Designing a minibinder for Shimia phosphoglycolate phosphatase

This site on phosphoglycolate phosphatase from Shimia poses a mixed chemical problem. Its helices place charged side chains beside nonpolar ones, and its loops expose backbone groups, so a binder must cover greasy surface without leaving polar atoms stripped of water and partners. All structures and binding effects here are model predictions, not experimental findings.

Target sequence: MAKAVIFDLDGTLVDSAPEIQDSVNRVWMARGYAPFDLPTVISFVGKGLPNLIRLAMASRGVDDAEYQSLHDEVLAIYNAADGSLTRPYQGVAETLISLQTHGIRLGICTNKPENAARHVLQLLGWDQVFDVVIGGDTLAWRKPDPRPLEAVWNAMGRGSALYVGDSEIDAETAAAAGVKFALFTEGYRKKPVDELPHDYVFSNYDALAAIVDDALRGA

Starting binder, 66 residues: QLRPDLTDEEEEEAEALYEELQEIVRRIREVLASGGNDEELLRLAAEYARVAAELRKFGFSEDYYF

Predicted complex (target, then binder):
């Protein structure tokens, strides 16, 4: 029976906020608006690009008439970004190696488009690390619908599995799929930890190997 | 994604615009890979926005979630 750990990408394995910040700031500064620092950009993340753009506009008093062009310009730059500003959270690379060494298969379930996700994985040298990658456009459904997570789980043999994510969407997805959930606290969650259903919680990847061992015990 | 009620001519026009949009993204990626010229990036991003506006007449929609 295969043991699997399935991960969200942005806010869980990698901090994408610097890449988002760079894309937004290039467009904002070109129009004469002050750039945002990283904590401010992180505060805009979580409900999709349209919402992020509207929050960034509100923060600078930008006329609503500019919405569509700002959205499209940021999307164009971000969509083309090579991921060079996207970094793994501390301890992630070492943890992925440790899990593989212990015979655990790894998968990705993300709302990020599949091609963009694979590009980030390639940049980080992880193109051979994950057996299954499902992005937000891979299927007709996306998280919080459970079907993307179920698809990764099935493709990996539907054995003992743990889902690792950082957000309300991840918690809802795992609950709906009936998969144990480990909540990483240092991503883009907006609600307090105790308001998200979870089986495990961690703030440092050094803790994840022990969580996986407990979650998949007896598989 | 395009509206399902398009005529054949509308589908052909939308497909051509979509190909143009994808070419703009490839050009932006190339500029970023070569060290990035902000003026060139912004010009291409504005061109993307122009083509996207034309493509939306056919129901085009593309979002990133984060």

Each design is made from, and compared with, the best so far, called the template.

1. Should the A46Y design be expected to bind worse than the template? Prediction: Yes, worse. Binder Ala46, in helix 2, only grazes target Glu73, and tyrosine does the same, so the contacts do not explain the loss. Alanine stays.

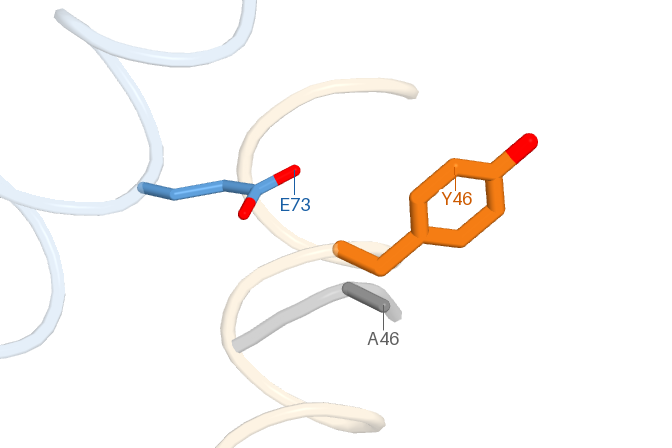
A46Y beside target Glu73, with the old side chain gray, the new one orange and target residues blue. Dashes in these pictures mark polar contacts in a single prediction; only those that persist from model to model count as bonds in the text.

2. In predicted binding, is L42M an improvement or a regression? Prediction: An improvement. In binder helix 2, Leu42 rests against target Ala30, whereas methionine also reaches Arg26, Val27 and Ile77. Its longer, flexible chain probably fits better between these target helices. Binder Arg29 also gains a hydrogen bond to the backbone of target Ala80. This becomes the template.

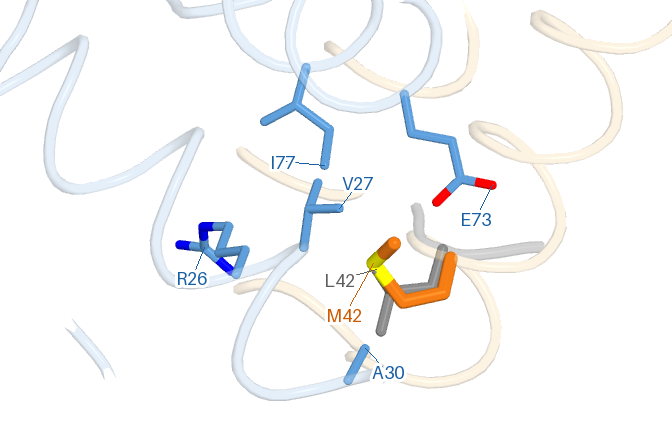
L42M with target Arg26, Val27, Ala30, Glu73 and Ile77.

3. Does R56E leave the modelled affinity intact? Prediction: No, it drops sharply. Arg56 in binder helix 2 lies against target Gln68 and forms a salt bridge with Asp72. Glutamate merely brushes Gln68, and probably replaces attraction to Asp72 with repulsion. The change is discarded.

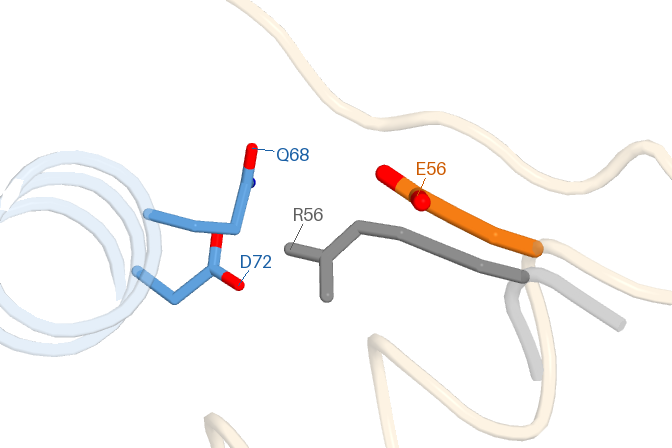
R56E with target Gln68 and Asp72.

4. Is computed binding preserved, improved or reduced following Y48F? Prediction: Preserved. Tyr48 in binder helix 2 covers target Asp72 and Ala76; phenylalanine keeps both and adds Leu75. The hydroxyl appears dispensable, but the template retains tyrosine.

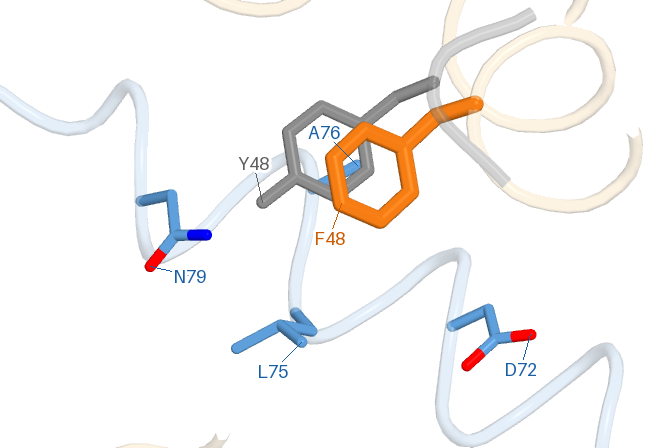
Y48F with target Asp72, Leu75, Ala76 and Asn79.

5. Which better describes A33R+D63S: a stronger predicted binder or a weaker one? Prediction: A stronger binder. Neither original residue has a steady target contact in the template. In the binder's tail loop, Ser63 now meets target Pro50 and hydrogen bonds to His71, while binder Tyr65 also gains Pro50. Arg33, in binder helix 1, only skims target Asp82. A small, neutral hydroxyl may suit the spot by His71, though neither change is tested alone. Both enter the template.

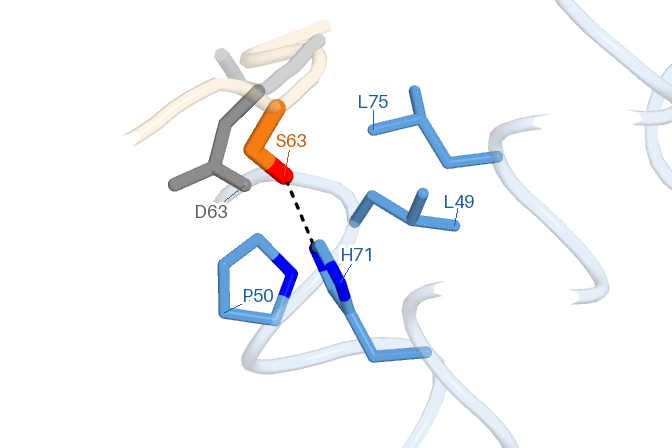
D63S with target Leu49, Pro50, His71 and Leu75.

6. Does A46R+Y65I retain less predicted affinity than the template? Prediction: Yes, it retains less. Binder position 46 still just grazes target Glu73. In the tail, Tyr65 lies against target Gly48, Pro50 and Arg142, while isoleucine meets Asn111 instead. Neighbouring binder Tyr64 loses target Asn79, hydrogen bond included, and Ala116. Removing the ring may unsettle the tail, and neither change is kept.

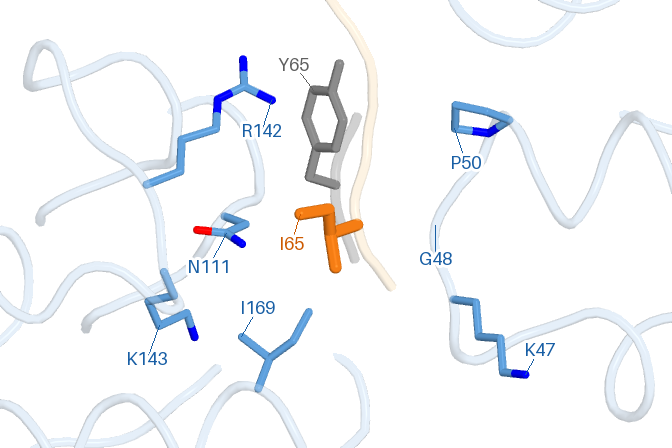
Y65I with nearby target residues, including Gly48, Pro50, Asn111 and Arg142.

7. Would L32D+R56T be expected to bind worse than the template? Prediction: Yes, worse. In binder helix 1, position 32 trades packing against target Ala80 for a salt bridge with Arg26, which loses its contacts with binder Asp38 and Leu41. Binder Thr56 gives up target Gln68 and the Asp72 salt bridge. Either competition for Arg26 or threonine's short reach could be responsible. Both changes are dropped.

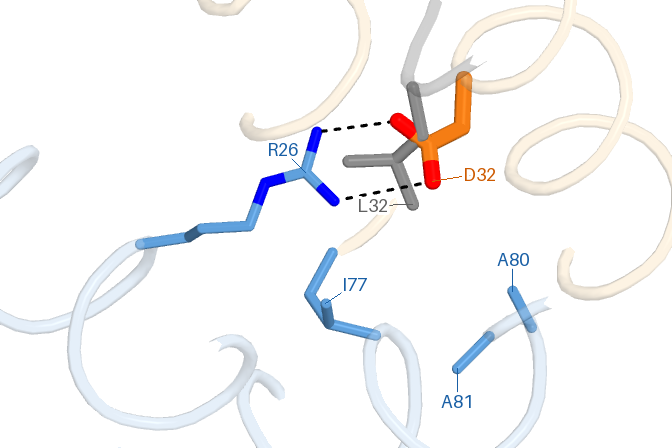
L32D with target Arg26, Ile77, Ala80 and Ala81.

8. Is D38E a step forward or back in modelled binding? Prediction: Neither; it performs on par. At this position in binder helix 2, either acid pairs with target Arg26, suggesting that the salt bridge tolerates extra length. Aspartate stays.

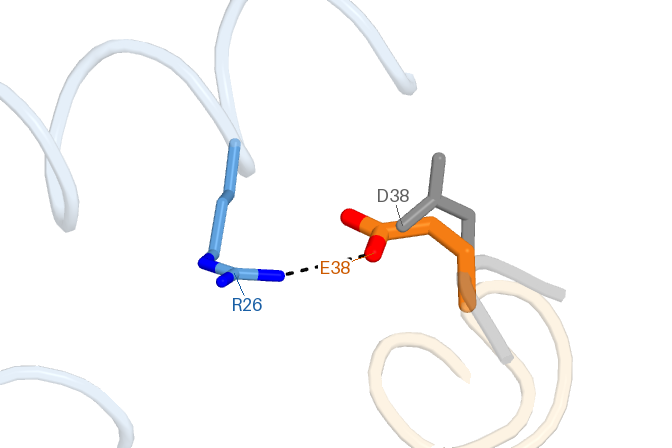
D38E with target Arg26.

9. Does A46R leave the computed affinity intact? Prediction: Yes, it is intact. Like alanine, the binder's arginine hardly engages target Glu73, and it is not adopted. Its neutrality alone points to Y65I as the likely source of the loss in design 6.

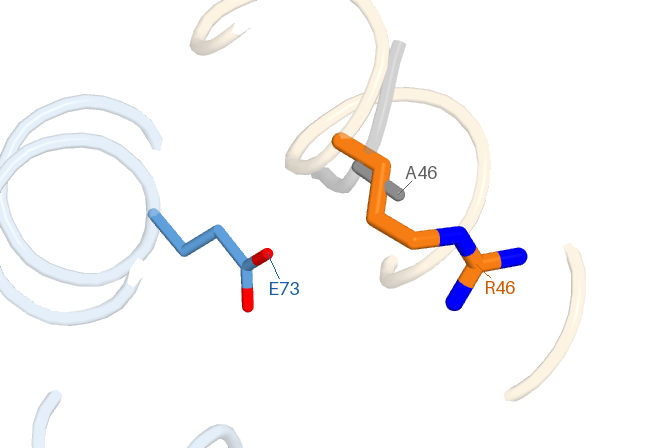
A46R with target Glu73.

10. Following V25M+R56K, is predicted binding preserved, improved or reduced? Prediction: Greatly reduced. Val25 in binder helix 1 sits against target Asn79 and Ala80. Methionine adds Ala76, but binder Ile28 loses that same partner, while Tyr64 and Tyr65 lose target Ala116 and Pro50, respectively. Binder Lys56 keeps arginine's contact with target Gln68 and its Asp72 salt bridge. Methionine may crowd the interface, or lysine may substitute poorly; their effects cannot be separated. The template stands.

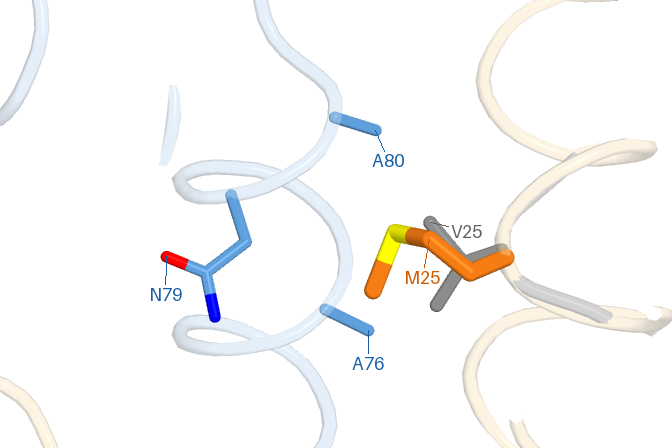
V25M with target Ala76, Asn79 and Ala80, the old binder laid onto the new pose.

11. Is V31L modelled as a stronger binder or a weaker one? Prediction: Neither; it binds equivalently. This position in binder helix 1 has no lasting target contact with either side chain. Nearby, binder Arg29 gains a salt bridge with target Asp82 and binder Leu32 reaches target Ala81, while binder Leu41 loses target Arg26. These shifts bring no evident net benefit, and valine stays.

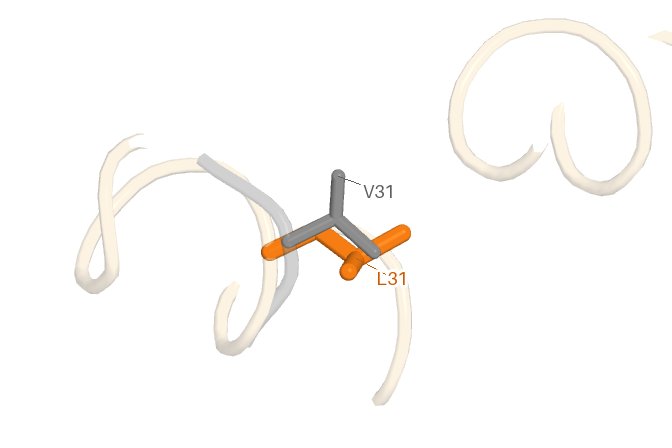
V31L, with no target residue close enough to draw.

12. Does L32V+M42T hold less computed affinity than the template? Prediction: Yes, it holds less. Binder Val32 gives up leucine's contact with target Ala80 and only brushes Asp82. Binder Thr42 keeps target Ala30 but loses Val27, and binder Arg29 loses its hydrogen bond to Ala80. The shorter, beta-branched side chains may lack the necessary reach, though their individual shares are unknown. Neither is retained.

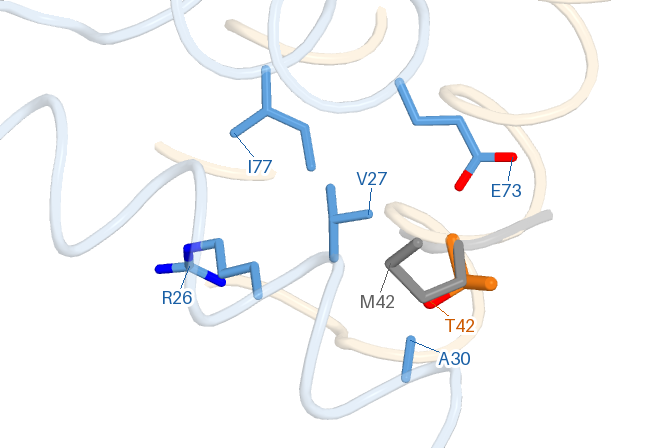
M42T with target Arg26, Val27, Ala30, Glu73 and Ile77.

13. Should we expect A46G to bind worse than the template? Prediction: No, about the same. Glycine, like alanine, leaves binder position 46 at the fringe of target Glu73, so the methyl group seems to contribute little. The template is unchanged.

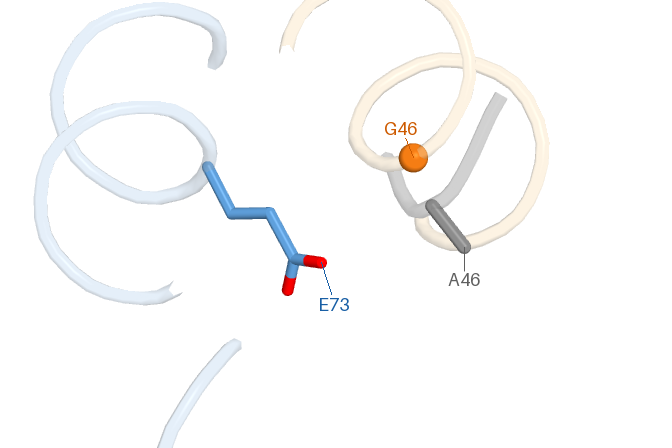
A46G with target Glu73.

14. On the current template, is Y48F an improvement or a regression in predicted binding? Prediction: Neither; it is again on par. Binder Phe48 adds target Leu75 to tyrosine's contacts with Asp72 and Ala76, suggesting that the shared ring does the packing. Tyrosine remains.

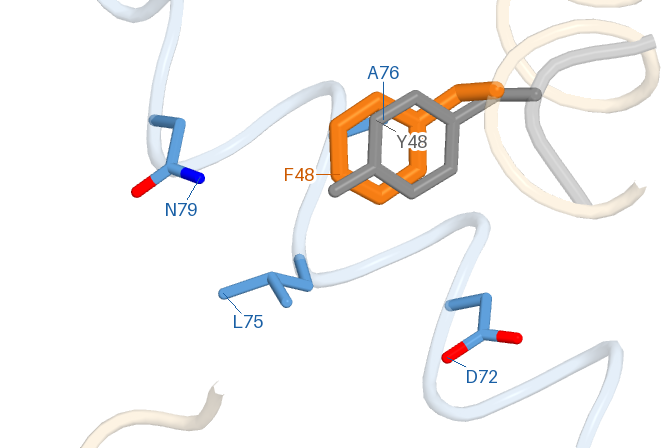
Y48F with target Asp72, Leu75, Ala76 and Asn79.

15. Does modelled affinity stay intact with R29E+F66L? Prediction: No, it drops. Arg29 in binder helix 1 hydrogen bonds to the backbone of target Asn79 and Ala80; glutamate cannot donate such bonds and scarcely meets Ala80. At the binder's tip, Phe66 nestles against target Asp10, Ile20, Leu49 and Tyr78. Leucine keeps only Ile20 of these, although its backbone still bonds to target Gly48 and adds Lys47. Binder Tyr64 and Tyr65 also lose some packing. Either change could explain the decline, and both are discarded.

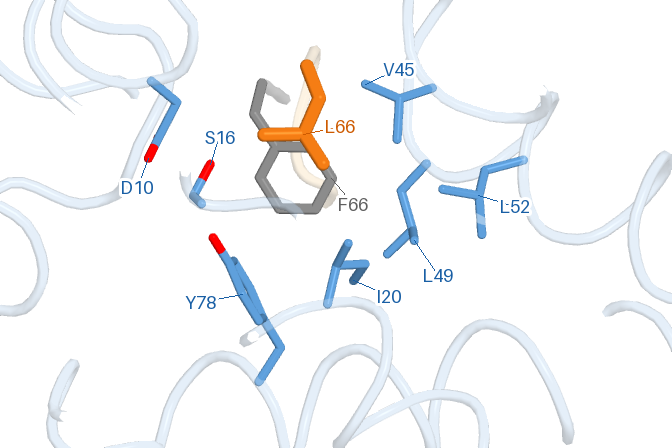
F66L with nearby target residues, including Asp10, Ile20, Leu49 and Tyr78.

16. Which better describes R29Q+A45K: stronger or weaker in predicted binding? Prediction: Far weaker. In the template, binder Arg29 bonds to the target backbone at Asn79 and Ala80, and Ala45 in binder helix 2 fits against target Glu73 and Ile77. The design cannot be placed reliably on the target, so its contacts are unknown. Lysine may be too large for alanine's space, or glutamine may fail to replace arginine's bonds. Neither is kept.

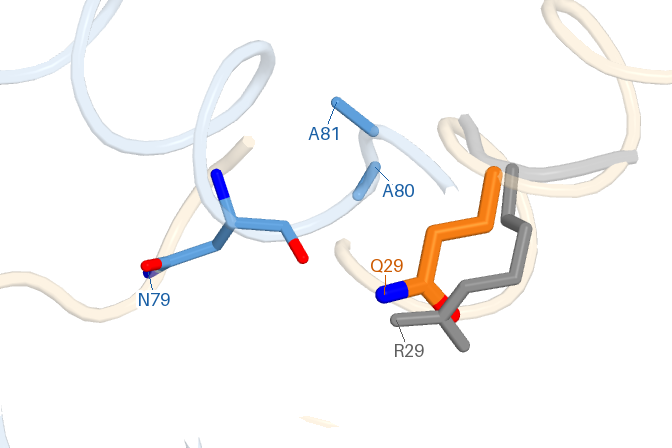
R29Q with target Asn79, Ala80 and Ala81, the variant laid onto the earlier design's pose.

The best overall is design 5, carrying A33R+L42M+D63S. It is predicted to bind far better than the starting binder, with a confidently modelled interface.

Final sequence: QLRPDLTDEEEEEAEALYEELQEIVRRIREVLRSGGNDEELMRLAAEYARVAAELRKFGFSESYYF

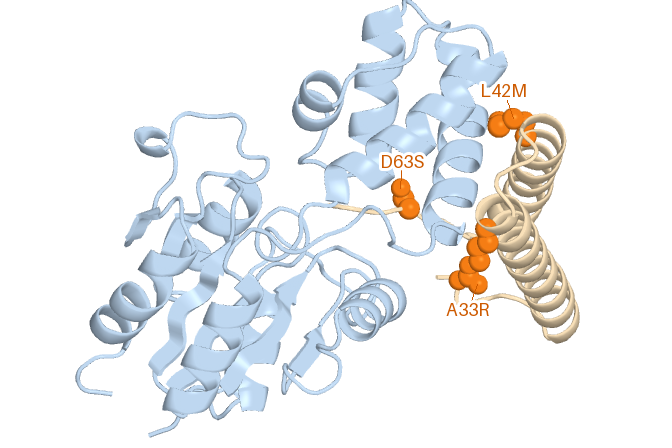
The final complex, target pale blue and binder pale orange, with side chains that differ from the start as orange spheres.

Along the binder's helices, the predictions favor a long, flexible, nonpolar methionine at 42, against target Val27 and Ala30, and arginine at 56, opposite target Asp72. Either aromatic residue tried serves at binder position 48, and either acid at 38. Paired changes suggest, less directly, keeping binder Val25 and Ala45 compact, Leu32 for packing, and Arg29 for bonding to the target backbone.

In the binder's tail, the predictions favor a small hydrogen-bonding serine at 63, tested only alongside Arg33, followed by the rings of Tyr64, Tyr65 and Phe66, although Tyr64 is never varied. The changes tried at 31 and 46 offer no predicted gain. The predictions argue against glutamate at 56 and tyrosine at 46, and they counsel caution in swapping the tail's rings for aliphatic side chains.